Client: The target is the UPF0102 protein ENN72_02145, from a Bacillota bacterium.

Target sequence: MSSNREIGAHAENKAAEYLKQKGYHILEQNFRTPLGEIDIIAKNKRDIVFCEVKYRKGVKAPSLEMINKDKQKKIIKAAYAYIKKNEHKWKKPYDFRFDALGLSDREVIHIEGAFYEC

Starting minibinder: SKAEYEIEVDGSPSEEVLEYMLIIGLYLRDLVLPDPPNFDPDDSSEYELIGEDQDGTEYTAGPSKSGNTVTFTIIASNDDFSDTMIFRFKLPQ

Co-folded model of the target and the binder:
């Protein structure tokens, strides 16, 4: 049986492939900074999307309560760092969105706008 | 934020380390600039360790305030180096 780290990496790769199939371009995976980390950063024409990936054995996709407020704050801080690091490279303005991807053994659930900056 | 800031750097940080120290300073300034601030720079009890980057470099930041001048001493360190940025700004009136 694979370690929890190996299982998590496998799930994140499946989530990235799911997003590619939906027309997103993957910008980063496992973006880690001193302010926090984001599992997947992707874009389409209008949005840069910061995605949290959750893998769950034998259960349905996660609800919004599975991303608690403390985790949301860490993702928002990491998004701040990503934006500051990369905004000079962008040719046009982007909107920003925070998504959740829930993976189980058989399905992927994508919640667009799972939370937002208050 | 629209507030001006000043930096002084000690050491020879790589471009990436310098960028992270600056981003940390900007982030912390945005917590302090509101009136009332979201974070009291006179009370360092809530604040010291920021986190690590992808290379394992540890970042800490300590606040101090003198009059209207807020200073963050930001330190990036690992087994190979220790770099410091003094990030200062004035609170608006």
């Amino acid at each position: 049986m694979s370690s929890n780290r190996e299982i998590g990496a496998h799930a994140e790769n499946k989530a990235a492939e799911y997003l590619k199939q939906k027309g997103y371009h993957i910008l980063e995976q496992n973006f880690r900074t001193p302010l926090g980390e984001i599992d997947i950063i992707a874009k389409n024409k209008r949005d840069i999307v910061f995605c949290e990936v959750k893998y769950r054995k034998g259960v349905k996709a996660p609800s919004l309560e599975m991303i608690n407020k403390d985790k949301q704050k860490k993702i928002i801080k990491a998004a701040y760092a990503y934006i500051k690091k990369n905004e000079h490279k962008w040719k046009k303005p982007y909107d920003f969105r925070f998504d959740a991807l829930g993976l189980s053994d058989r399905e992927v659930i994508h919640i667009e706008g799972a939370f937002y900056e208050c | 934020s629209k507030a001006e800031y000043e930096i002084e750097v000690d050491g020879s940080p790589s471009e990436e380390v310098l960028e992270y120290m600056l981003i940390i300073g900007l982030y912390l300034r945005d917590l302090v600039l509101p009136d009332p601030p979201n974070f009291d720079p006179d009370d360092s009890s809530e604040y010291e360790l920021i986190g690590e980057d992808q290379d394992g470099t540890e970042y800490t930041a300590g606040p101090s305030k003198s009059g209207n001048t807020v200073t963050f001493t930001i330190i990036a360190s690992n087994d190979d180096f220790s770099d410091t940025m003094i990030f200062r700004f004035k609170l608006p009136q």

Consultant: All the structures and binding outcomes here come from computation, and none has been measured.

Client: What happens in the first step, with the binder's Asp30 to Ile and Asp53 to Gln?

Consultant: The design ranks far worse. Asp30, in the first helix, hydrogen-bonds to target Tyr80, while Asp53, in a loop, rests against target Pro34. Isoleucine's side chain cannot form that bond, but the variant has no reliable pose, and either change could be responsible.

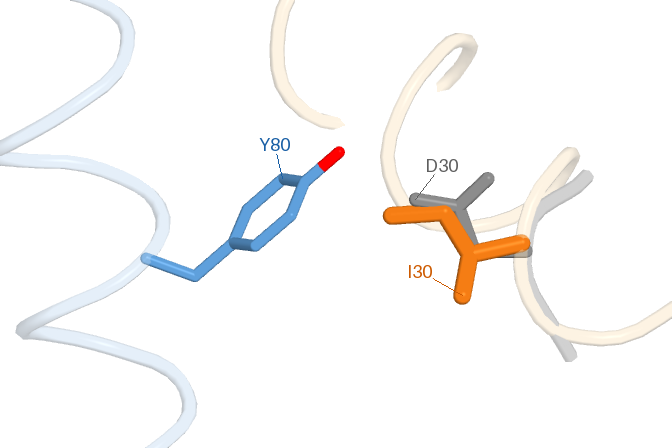
Asp30 to Ile overlaid on the earlier pose near target Tyr80, with the old side chain gray, the new one orange and the target blue. In every panel, a dashed line is a polar contact in that particular model; the text goes by what most predictions agree on, which may be fewer bonds.

Client: And Gly51 to Lys with Tyr59 to Lys?

Consultant: This is expected to be a much weaker binder. Loop residue Gly51 grazes target Pro34, and Tyr59 packs against it from a strand. The variant cannot be placed with confidence, perhaps because charged lysines make poor partners for a nonpolar proline ring.

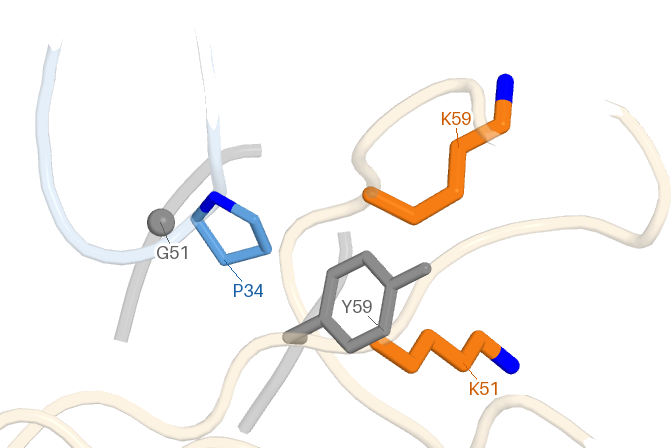
Gly51 to Lys and Tyr59 to Lys, overlaid on the earlier pose near target Pro34.

Client: What about Ile23 to Met and Gln54 to Asn?

Consultant: That ranks worse. From the first helix, Ile23 touches target Tyr80, Ala81, Lys84 and Lys85, whereas methionine keeps only Ala81 and Lys85. In the loop, Asn54 gains packing and a hydrogen bond with target Arg32, so the lost helix contacts seem the likelier cause.

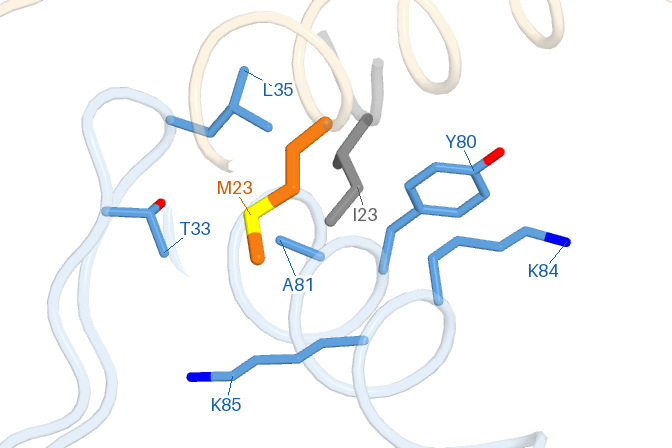
Ile23 to Met beside target Tyr80, Ala81, Lys84 and Lys85.

Client: Suppose the step is Ile23 to Tyr with Leu26 to Trp?

Consultant: A far weaker binder is expected, with no dependable pose. Ile23 fits against the target helix, and nearby Leu26 brushes target Tyr80. Two large rings may crowd that surface.

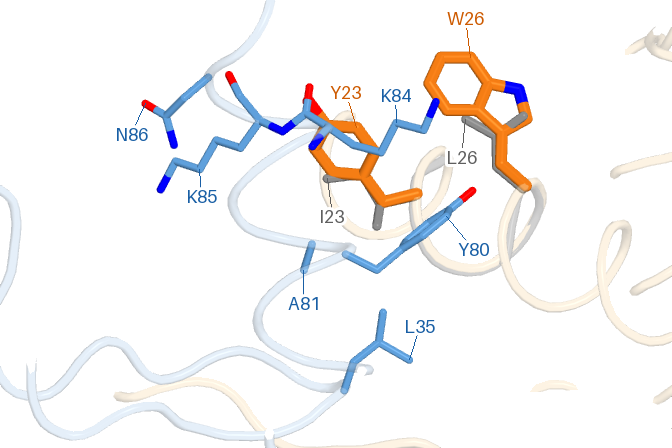
Ile23 to Tyr and Leu26 to Trp, overlaid on the earlier pose near target Tyr80, Ala81 and Lys84.

Client: How does Gly51 to Phe fare alone?

Consultant: It ranks much worse, and its placement is uncertain. Glycine lies close to target Pro34, so the loop probably needs its tiny size or backbone flexibility. That would fit the lysine result too.

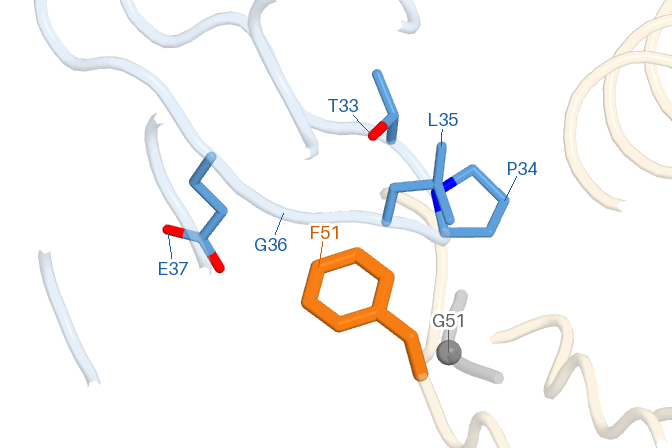
Gly51 to Phe near target Thr33, Pro34 and Leu35.

Client: And Ile50 to Leu with Asn68 to Asp?

Consultant: This is expected to be a stronger binder, and both changes carry forward into the best design so far. The contacts don't explain why. Leu50 touches target Pro34 more lightly than isoleucine does, and loop position 68 has no lasting target contact either way.

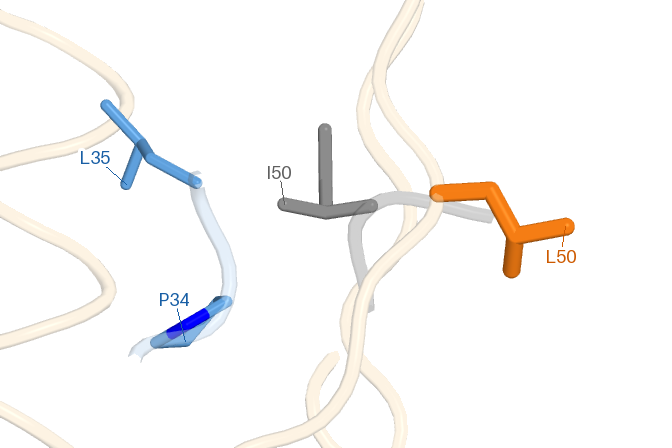
Ile50 to Leu beside target Pro34 and Leu35.

Client: What does Ile23 to Val do to that design?

Consultant: It ranks far worse. Valine keeps target Tyr80 and Ala81 but loses Lys84, and the binder's Glu19 leaves target Lys85. Being one carbon shorter, valine apparently cannot span the patch.

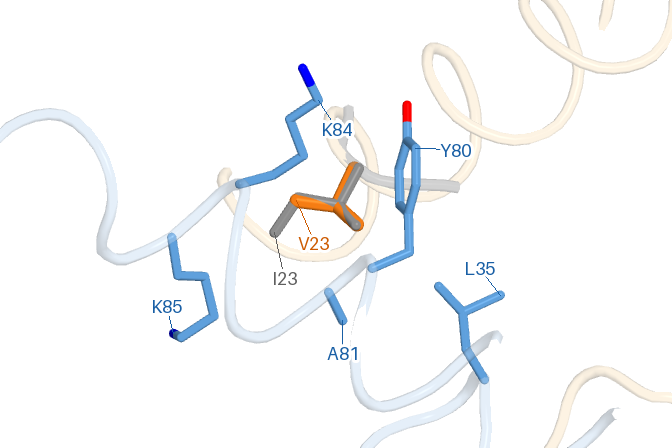
Ile23 to Val facing target Tyr80, Ala81 and Lys84.

Client: What follows from Tyr20 to Ile and Asp53 to Tyr?

Consultant: The pair is expected to make a much weaker binder. In the first helix, Tyr20 covers target Thr33 and Pro34, but isoleucine reaches only Pro34. Tyr53 extends its position's contacts from target Pro34 to Arg32 and Thr33, yet the binder's Ile23 loses target Tyr80 and Lys84. Added packing on one side may be unseating the other.

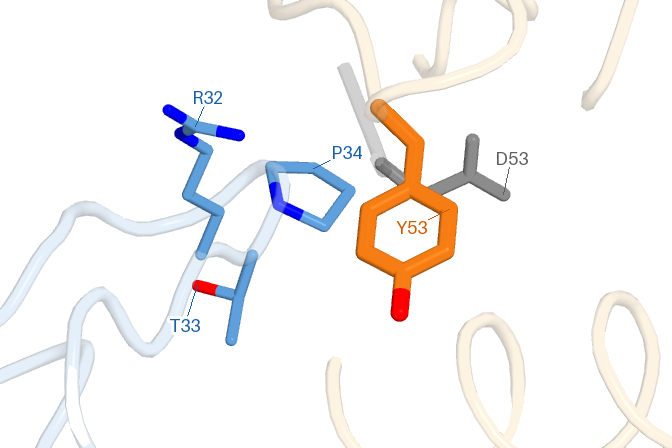
Asp53 to Tyr beside target Arg32, Thr33 and Pro34.

Client: How about Asp30 to Ala and Leu49 to Tyr?

Consultant: The ranking is far worse, and no trustworthy pose emerges. Alanine cannot keep Asp30's hydrogen bond to target Tyr80. Leu49, in the second helix, lies against target Leu35, but this pairing cannot show how tyrosine would do there alone.

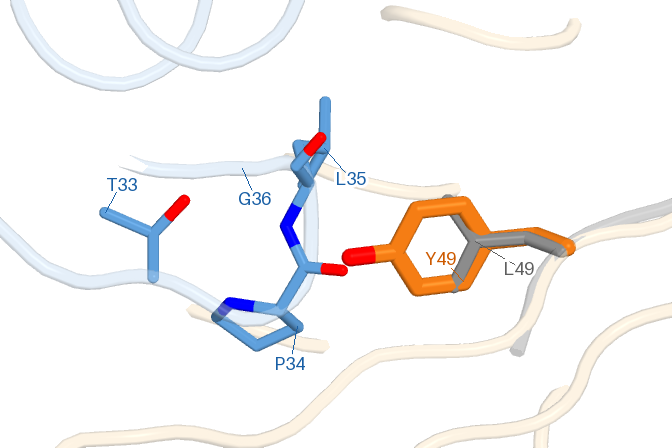
Leu49 to Tyr overlaid on the earlier pose near target Pro34 and Leu35.

Client: And Ile24 to Tyr?

Consultant: That design is expected to be a far weaker binder. Ile24, in the first helix, skims target Pro34 and Leu35. Tyrosine makes no sustained target contact, and neighboring Ile23 loses target Lys84, suggesting that the bulky ring disturbs how the helix sits.

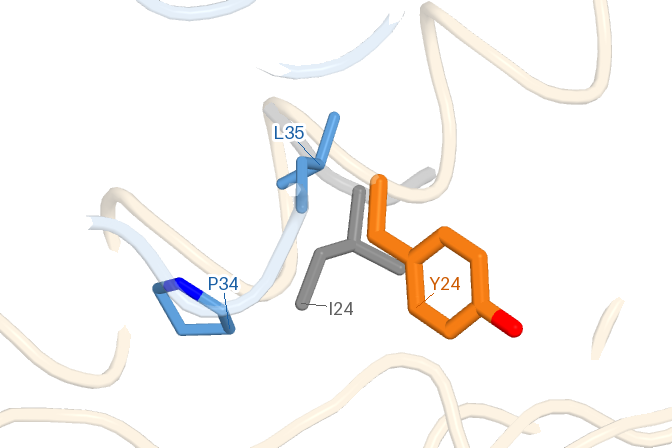
Ile24 to Tyr near target Pro34 and Leu35.

Client: What comes of Leu49 to Gln?

Consultant: It ranks about the same, so the best design so far stands. Glutamine trades packing on target Leu35 for faint contact with Pro34 and Lys77, and the binder's Glu19 loses target Lys85. A hydrophobic side chain seems dispensable here.

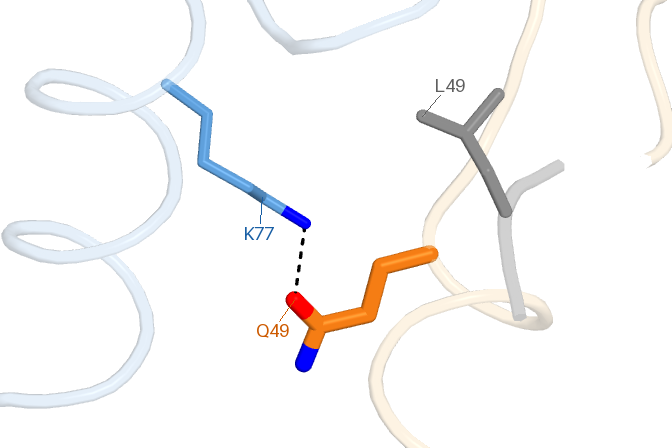
Leu49 to Gln near target Lys77, with the old binder overlaid on the new pose.

Client: Take Leu26 to Lys with Gln54 to Glu.

Consultant: Together they rank much worse, with no convincing pose. Leu26 packs against target Tyr80 and shares a backbone hydrogen bond with it, while Gln54 leans on target Arg32. Glutamate might seem to suit arginine, but its effect cannot be separated from the lysine's.

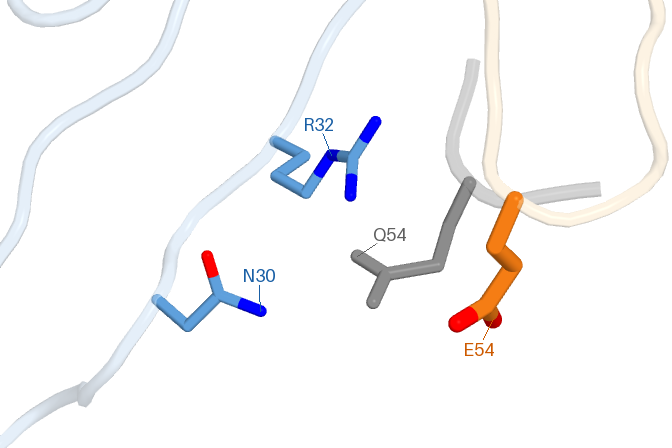
Gln54 to Glu overlaid on the earlier pose near target Asn30 and Arg32.

Client: What about Asp30 to Val by itself?

Consultant: Expect a much weaker binder, again without a reliable pose. Valine has no side-chain oxygen to hydrogen-bond with target Tyr80. This step isolates position 30 and suggests that losing aspartate could account for the isoleucine and alanine results too.

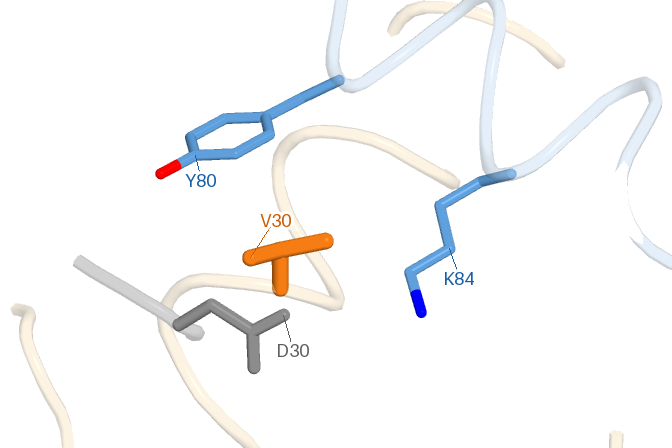
Asp30 to Val near target Tyr80 and Lys84.

Client: And Leu49 to Asp?

Consultant: It ranks better and becomes the best design so far. Aspartate exchanges packing on target Leu35 for a salt bridge with target Lys77. The binder's Glu46 also pairs with that lysine, its Glu52 pairs with target Arg32, and its Gln54 gains a backbone-to-backbone hydrogen bond with Arg32. Binder contacts from Glu19 to target Lys85 and from Asp53 to target Pro34 drop away. Since neutral glutamine brings no gain, the negative charge is probably what helps.

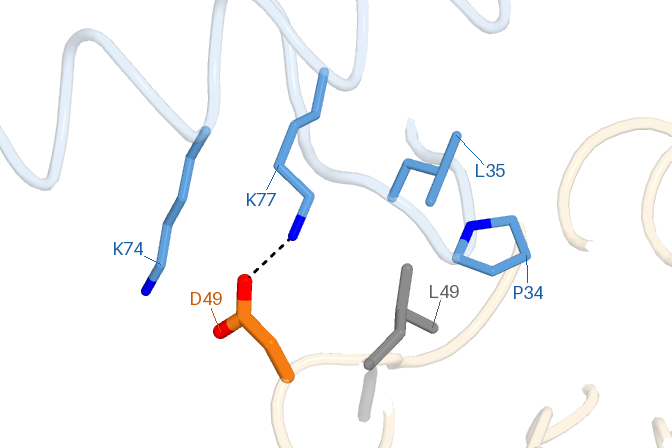
Leu49 to Asp among target Leu35, Lys74 and Lys77.

Client: From there, what do Ile23 to Val and Ile24 to Val give?

Consultant: The result is expected to be a far weaker binder. Val24 still packs on target Pro34, but Val23 keeps only target Tyr80 and Ala81, losing Lys84 and Lys85. The earlier single change points to position 23 as the likely cause.

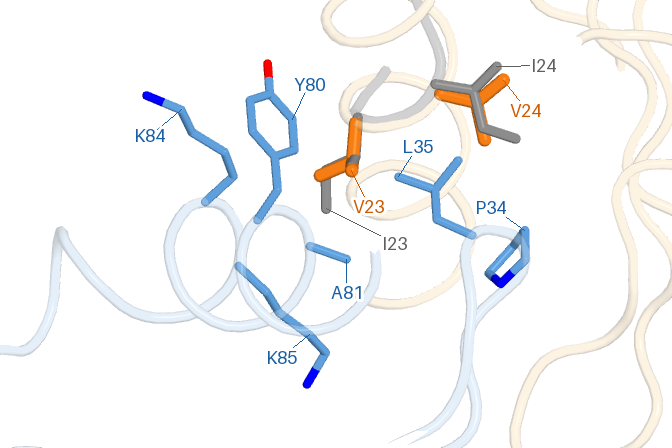
Ile23 to Val and Ile24 to Val near target Pro34, Tyr80 and Ala81.

Client: How about Glu16 to Asp with Asp53 to Ala?

Consultant: The ranking is essentially unchanged, and neither is kept. Position 16, in the first helix, only grazes target Lys85 either way. Ala53 settles on target Pro34, where aspartate lightly touches Arg32, Thr33 and Pro34. Both positions appear tolerant of these smaller residues.

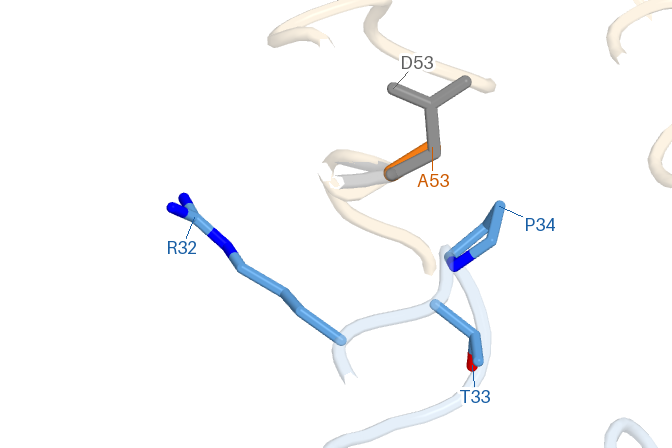
Asp53 to Ala beside target Arg32, Thr33 and Pro34.

Client: And Leu26 to Tyr with Tyr27 to Met?

Consultant: That ranks far worse. Both helix positions keep their backbone hydrogen bonds to target Tyr80, and Met27 packs on target Leu35, Lys77 and Tyr80 as tyrosine does. Elsewhere, the binder's Gln54 loses its hydrogen bonds to target Arg32 and its Ile24 leaves target Pro34, while its Glu19 and Asp53 regain their contacts. The binder may be shifting, though the contacts explain so large a drop only partly.

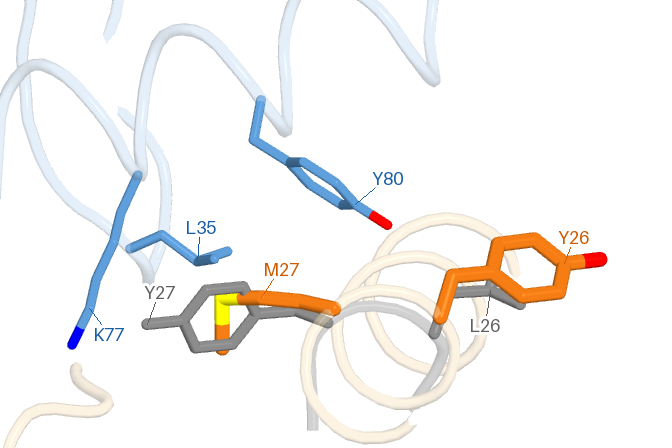
Leu26 to Tyr and Tyr27 to Met near target Leu35, Lys77 and Tyr80.

Client: What happens with Tyr27 to Phe and Asp30 to Thr?

Consultant: A much weaker binder is expected, with an uncertain pose. Phenylalanine keeps the ring that meets target Leu35, Lys77 and Tyr80 but lacks the hydroxyl. Threonine is polar but uncharged, and may be a poor substitute for aspartate beside target Tyr80. Given the valine result, position 30 alone could explain this.

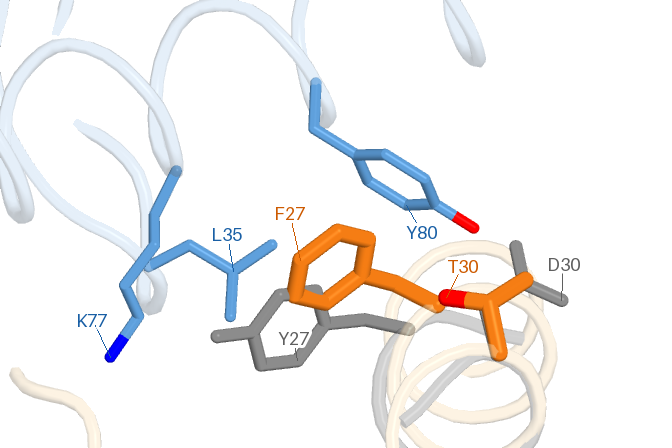
Tyr27 to Phe and Asp30 to Thr, overlaid on the earlier pose near target Leu35, Lys77 and Tyr80.

Client: Which design is best overall?

Consultant: The one combining Ile50 to Leu, Asn68 to Asp and Leu49 to Asp. It ranks far better than the start, and its interface is predicted with confidence.

Final design: SKAEYEIEVDGSPSEEVLEYMLIIGLYLRDLVLPDPPNFDPDDSSEYEDLGEDQDGTEYTAGPSKSGDTVTFTIIASNDDFSDTMIFRFKLPQ

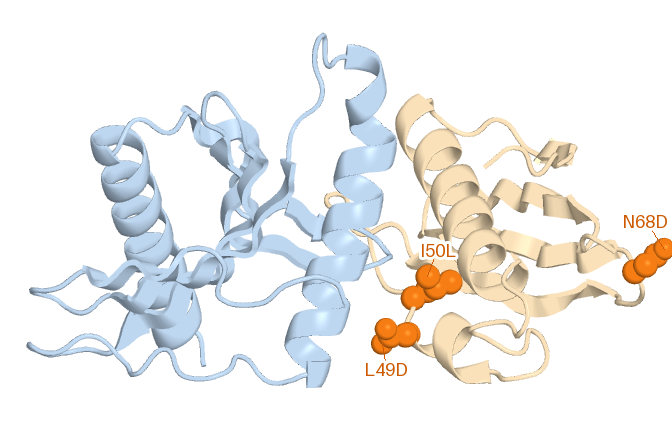
The whole final complex, with the target pale blue, the binder pale orange and the changed side chains as orange spheres.

Client: So what does this target want from a binder?

Consultant: The predictions favor a closely fitted nonpolar center edged with acids. Against the target helix, the binder's Ile23 spans Tyr80, Ala81, Lys84 and Lys85, and its Asp30 hydrogen-bonds to Tyr80. Binder Tyr27 covers target Leu35, Lys77 and Tyr80, while binder Tyr20, Ile24 and Tyr59 surround target Pro34. The three tyrosines change only in paired steps, so their individual importance is less certain.

Around the edge, binder Asp49 and Glu46 pair with target Lys77, binder Glu52 with target Arg32, and binder Glu19 with target Lys85. Backbone hydrogen bonds join binder Gly51 to target Pro34 and binder Gln54 to target Arg32. The predictions favor keeping glycine at 51 and an acid at 49, and argue against shortening Ile23, putting a large ring at 24 or 51, or giving up Asp30.